# Fitting a helical minibinder to ribosomal protein uS5

The surface that the binder covers is a stretch of beta strand flanked by helices, where valine, leucine and phenylalanine side chains lie among charged and polar ones. It belongs to the small ribosomal subunit protein uS5 of Rickettsia bellii.

Target sequence: MSKVRKNEEALSEVLVDVNRVTKVVKGGRRFAFSAYVVVGDKAGRVGAGHGKAKEVNEAREKAKQAAKKKMMKVSLYQNRTIHHDVIGRSGAAKVVLRRAKAGTGVIAGGSMRAIFDSLGVHDIVAKSIGSTNVYTMIAATFDALKKLSSPKSIAARRDKKMNEIFIKSSDIQVNE

The binder has 64 residues and three helices.

Starting design: DLEEEMLELAIELKELMEENKIDSEESEGYEALKEMQYIDRNDDEEVKEFIKKLRKLIKKYENQ

Co-folded model of the target and the binder:
């Protein structure tokens, strides 16, 4: 590990955005805070979440916990890139993820880079298209990640559709 | 605590940048906000140094 945090060594945490949000109830300056956090294990698991609280550290912690609950596993090709090209969308944001050769590195905009770094991707090309803000770009990236299929998952779906029969081997679909 | 102070200053900087219509990715403010993502929040000395940096930038943008 090139970086060690004392109480979360196995999970990276990147605060992607933090904002003050308006509330009318107090008449003071400290209304509420909103935070957006990406977490990952750098080994194929990544999640994002947002949180809102009266204190900024509370908002960040809530965002981290929300991100942990939303962590998804992404099947990576050779533990460095994605298996196939994919497009994700959220609102007006469109993200194109392209599989890349070893040595390419992570070619992505800042907030998308946080996702791939936390996921443990070493080689990927990502392009954001259209008018995007940070939240919609991240949502679109996660939409793309949800659409990714491993060869094993694709084979399992094909076997079901083609034959209308249960998959003949459970080793194709890991659910142990 | 120090991390809370840092985050609140970062928000203040973002708001000042918006008021001053600073949207260049090469601006000192944008560079600082990117740098903050990689600071070890458990290293009090690193956080303290970054707080000083944020306060300097805030003063700079307040005078624009």
């Amino acid at each position: 590990m090139s970086k060690v945090r004392k109480n979360e060594e196995a999970l990276s945490e990147v605060l992607v955005d933090v904002n003050r949000v308006t509330k009318v109830v107090k008449g003071g300056r400290r209304f509420a805070f909103s935070a957006y956090v990406v977490v990952g294990d750098k080994a194929g698991r990544v999640g994002a979440g947002h949180g809102k609280a009266k204190e900024v550290n509370e908002a960040r912690e809530k965002a981290k916990q929300a991100a942990k609950k939303k962590m998804m596993k992404v099947s990576l090709y050779q533990n460095r890139t994605i298996h196939h090209d994919v497009i994700g969308r959220s609102g007006a944001a469109k993200v194109v993820l392209r599989r890349a050769k070893a040595g390419t590195g992570v070619i992505a905009g800042g907030s998308m880079r946080a996702i791939f770094d936390s996921l443990g991707v070493h080689d990927i090309v990502a392009k954001s298209i259209g008018s995007t803000n940070v939240y919609t770009m991240i949502a679109a990236t996660f939409d793309a990640l949800k659409k990714l299929s491993s060869p094993k998952s694709i084979a399992a779906r094909r076997d079901k559709k083609m034959n209308e029969i249960f998959i003949k081997s459970s080793d194709i679909q890991v659910n142990e | 605590d120090l991390e809370e102070e840092m985050l609140e200053l970062a928000i203040e900087l973002k708001e000042l940048m918006e008021e001053n219509k600073i949207d260049s990715e090469e601006s000192e403010g944008y560079e600082a906000l990117k740098e903050m993502q990689y600071i070890d929040r458990n290293d009090d000395e690193e956080v303290k140094e970054f707080i000083k940096k944020l306060r300097k930038l805030i003063k700079k943008y307040e005078n624009q």

All structures here are computed, and each verdict on binding is a prediction drawn from a modeled interface, not a measurement. Each mutant is made from and compared with the template, the best design so far.

## The binder's helices and the loop after helix 2

Mutant 1 combines E8L and L9A in helix 1, M36L in helix 2 and D40L in the following loop. The starting design has no reliable placement on the target, so none of its residues has contacts that can be assigned. The changes are predicted to weaken binding. The mutant is not reliably placed either, which suggests that trading acids for leucines is not enough to define an interface.

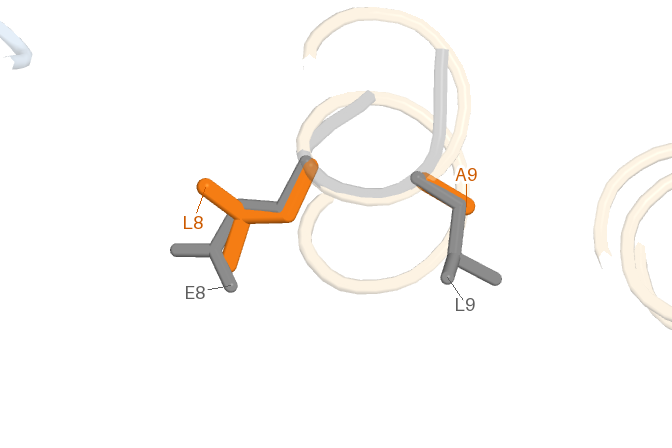
Binder changes E8L and L9A, with old side chains gray and new ones orange; target residues, blue in close-ups, are too distant to appear here. Each close-up shows one of several predicted models, with close polar atoms joined by dashes; the text counts only contacts that most of the models share.

Mutant 2 joins L7M, a more flexible side chain in helix 1, to M36L and D40L, again at positions without known partners. Predicted binding is weaker. The binder's position stays uncertain, so no contact explains the loss.

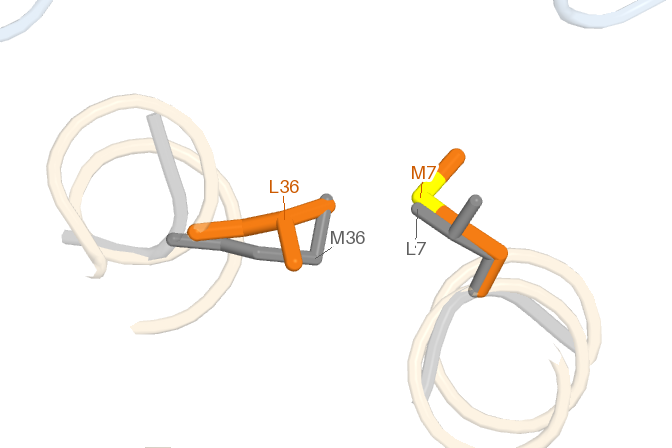
Binder changes L7M and M36L, with no target residue near enough to draw.

Mutant 3 carries E8L, M36L, Q37P and D40L on the same unplaced template. This set is predicted to be harmful, and no dependable binding mode emerges. Proline can disturb a helix, but its effect on helix 2 cannot be separated from the other changes.

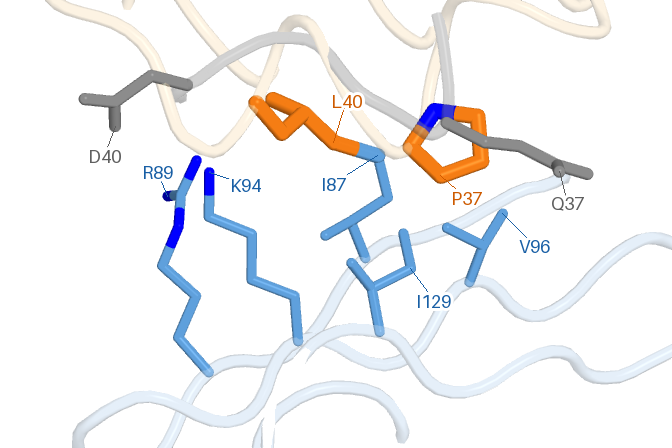
Binder changes Q37P and D40L, with target I87, R89, K94, V96 and I129.

Mutant 4 removes acids from the start of helix 1 through E3N and E4H, and adds aromatic rings through I11Y and, in the loop, N42Y. The old residues have no assigned contacts. The combination is predicted to be damaging, and the model is too uncertain to say why.

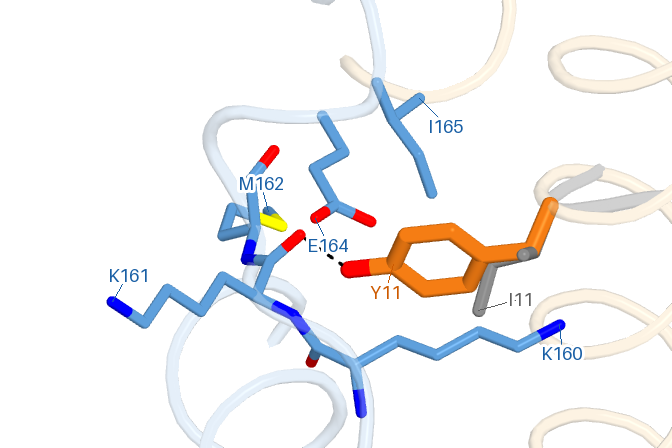
Binder change I11Y, with target K160, K161, M162, E164 and I165.

Mutant 5 makes D1H at the amino terminus and E3I, I11M and K14Q along helix 1, mostly replacing charged residues whose partners are unknown. Binding is predicted to be weaker. Again there is no trustworthy interface to interpret.

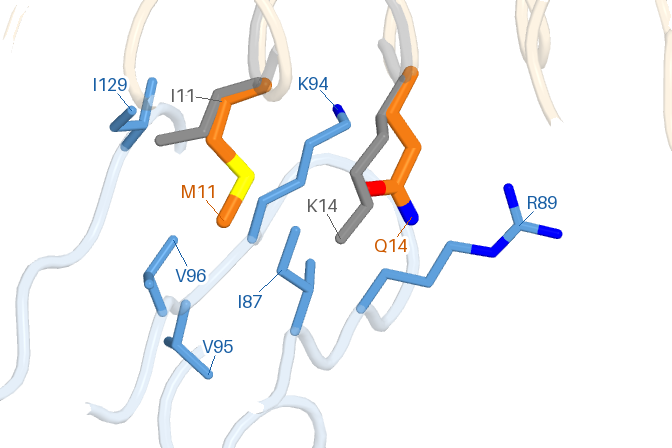
Binder changes I11M and K14Q, with target I87, R89, K94, V95, V96 and I129.

Mutant 6 spreads E8L, Q37I, N42D and E49K over all three helices and the loop, with no established contacts at stake. Predicted binding is about the same, and the placement remains unresolved. The starting design stays the template.

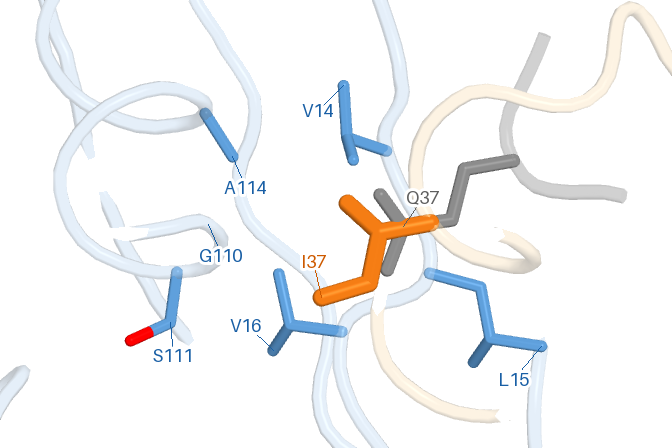
Binder change Q37I, with target V14, L15, V16, G110, S111 and A114.

Mutant 7 pairs L7M and A10V in helix 1 with M36L and Q37P in helix 2, where the old residues likewise lack defined partners. The changes are predicted to strengthen binding, and all four pass into the new template.

The binder now has a defined seat. Its M7 lies against target L15 and V18 on the strand and V56, N57 and R60 on the adjacent helix. Binder V10 meets target V18, binder L36 rests on target L15, and binder P37 only grazes target V14, L15 and V16. A plausible reading is that flexible methionine fits between strand and helix while valine and leucine cover more nonpolar surface. Only A10V has not appeared before, but the combination is also new, so the credit belongs to the set.

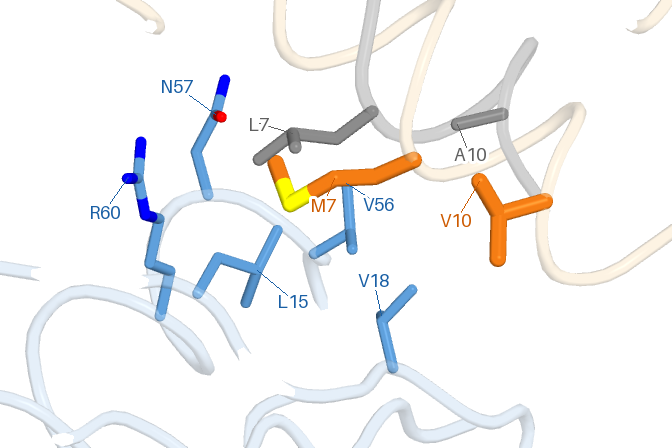
Binder changes L7M and A10V, with target L15, V18, V56, N57 and R60.

Mutant 8 introduces E8L, N20K, E35A and D40L. In the template, binder E8 just brushes target V56, and the other three residues have no lasting contact. Predicted binding is stronger, and this mutant becomes the template.

Binder L8 settles against target F33 and V56, while K20, A35 and L40 stay clear of the target. Leucine probably suits this nonpolar patch better than a carboxylate, though the accompanying shift in net charge may also matter. E8L brings no gain in mutants 1, 3 and 6, so any benefit seems to require a helix that is already seated.

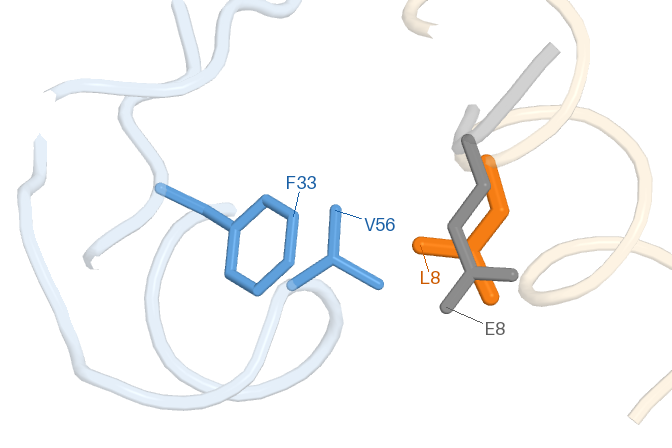
Binder change E8L, with target F33 and V56.

## The face against target L15 and V18

Mutant 9 makes M7K, I11V, E15R and L36Q. Binder M7 spans the target's strand and helix, and binder I11 contacts target V18, N19, R20 and F33. Binder E15 forms a salt bridge with target R20, and binder L36 covers target L15. The changes are predicted to be severely damaging.

The binder no longer has a reliable position. Lysine and glutamine put polar groups where nonpolar ones were packed, valine shortens position 11, and arginine would face another positive charge. Any of these could contribute.

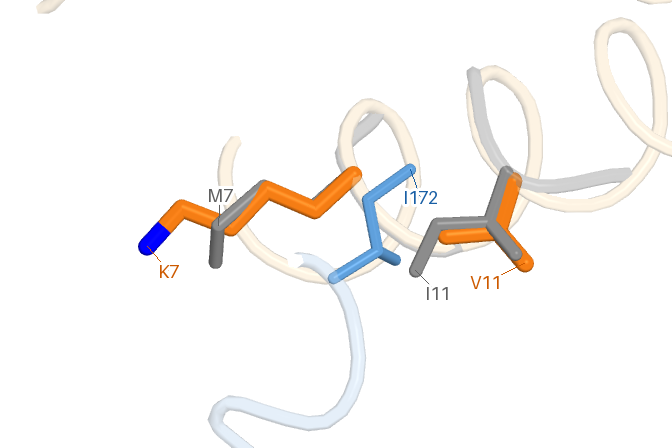
Binder changes I11V and M7K, with the old binder overlaid on the new pose and target I172 drawn.

Mutant 10 carries M7L, V10A, I11V and P37I, all exchanges among nonpolar residues. Binder M7, V10 and I11 converge on target V18, while binder P37 skims the strand and target G110. Predicted binding is far weaker.

Binder L7 retains only target V56, and A10 hardly reaches target V18, although V11 keeps the partners of isoleucine. Binder I37 now presses on target V14, L15 and V16, binder L40 reaches target L15 and R60, and binder Y38 moves its hydrogen bond from target G110 to D117. Binder E4 loses its hydrogen bond to target N57, and binder L36 leaves target L15. The added contacts apparently cannot offset looser packing along helix 1, where shape seems to matter as well as hydrophobicity.

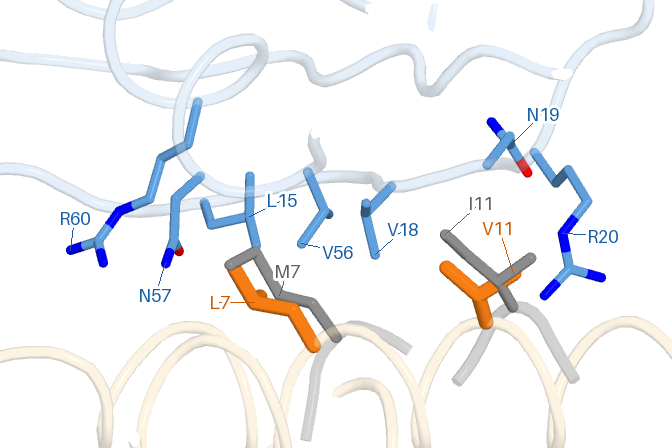
Binder changes I11V and M7L, with target L15, V18, N19, R20, V56, N57 and R60.

Mutant 11 combines M7L, V10A and I11V, around target V18, with R41M in the loop. Binder R41 lies on target E13 and L15 and holds E13 by a salt bridge and a backbone hydrogen bond, though it sits near the like charge of target R60. The set is predicted to weaken binding greatly.

No dependable placement survives. Losing the link to target E13 may compound the trimming of helix 1, but mutant 10 fares badly even with R41 present, which points to the three shared changes.

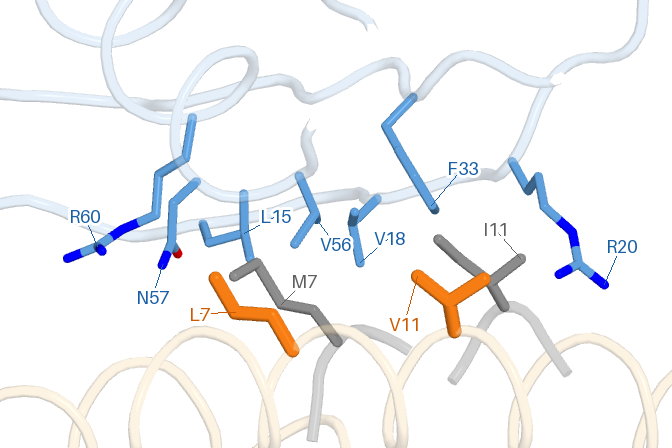
Binder changes M7L and I11V, with target L15, V18, R20, F33, V56, N57 and R60.

Mutant 12 consists of V10A, E31I and P37I. Binder V10 touches target V18, P37 lightly meets the strand, and E31 in helix 2 has no regular partner. These changes are predicted to be harmful, so mutant 8 remains the template.

The binder shifts, with A10 and I31 off the target. Binder I37 and I39 meet target L15, and binder Y38 gains target V14 and A114. Meanwhile binder M7 loses target V18, binder L36 loses target L15, and binder E4 gives up its hydrogen bond to target N57. Poorer coverage of V18 is a likely cost. The decline is smaller than in mutant 10, consistent with a benefit from keeping M7 and I11.

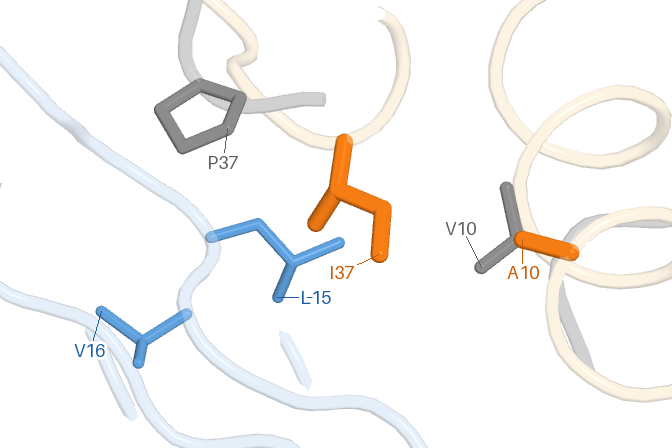
Binder changes P37I and V10A, with the old binder overlaid on the new pose and target L15 and V16 drawn.

## Helix 3 and the outskirts of the interface

Mutant 13 makes the conservative changes F50Y, K53R and K56R in helix 3, where the old residues have no persistent contact with the target. The set is predicted to be slightly advantageous and is carried into the template. The new side chains do not engage the target either, so contacts leave this small gain unexplained.

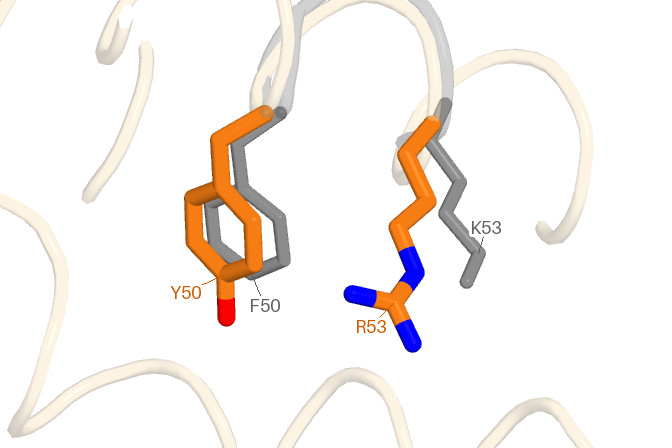
Binder changes F50Y and K53R, with no target residue within drawing range.

Mutant 14 brings together E31I in helix 2 and D44P and V47L in helix 3, all at positions off the interface. The changes are predicted to be tolerated, with binding essentially unchanged, and they are not kept.

None of the new residues holds on to the target. Elsewhere, binder R41 leans on target R60, binder E4 nears the like charge of target E55, and binder I11 loses target R20. The hydrogen bonds from binder Y38 and R41 to the target backbone also disappear, suggesting that neither is indispensable.

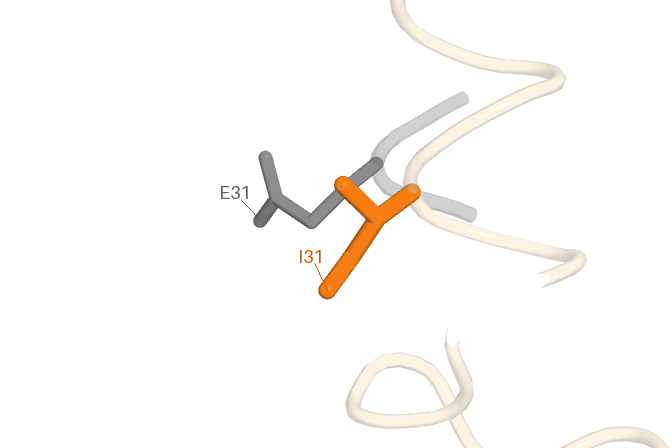
Binder change E31I, with no target residue close enough to show.

## The interface as a whole

The best design is mutant 13, which accumulates the changes of mutants 7, 8 and 13. Its predicted binding is far stronger than that of the starting design, and its interface is modeled with moderate confidence.

Final design: DLEEEMMLLVIELKELMEEKKIDSEESEGYEALKALPYILRNDDEEVKEYIKRLRRLIKKYENQ

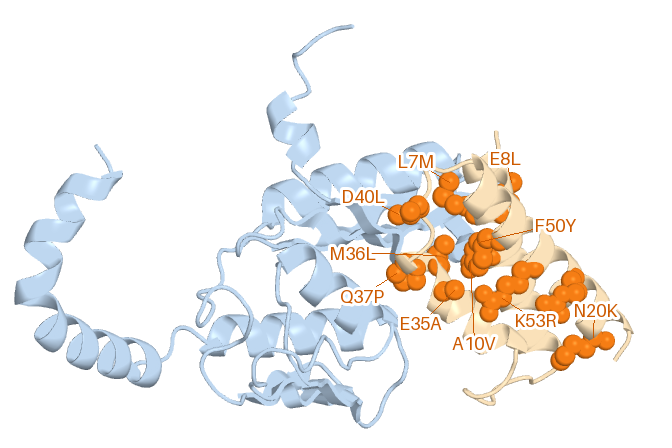
The final complex, with the target pale blue, the binder pale orange and side chains that differ from the start as orange spheres.

The predictions favor a nonpolar face on binder helix 1. It has methionine at 7 reaching from target L15 and V18 to V56, N57 and R60, leucine at 8 against target F33 and V56, and valine at 10 and isoleucine at 11 over target V18. Leucine at 36 adds cover for target L15. Because changes come in groups, the evidence supports this arrangement more firmly than any single member.

Around that core, the favored model matches polar partners. Binder E3, K14, E15 and R41 form salt bridges with target R60, D17, R20 and E13, respectively. Binder D1 hydrogen-bonds to target N57, and binder Y38 lies against target G110 and R113.

The predictions disfavor combinations that make binder positions 7 and 36 polar, set a positive charge opposite target R20, or shorten positions 10 and 11 while returning 7 to leucine. Extra packing from isoleucine at 37 does not appear to make up for a poorer fit of helix 1 over target V18.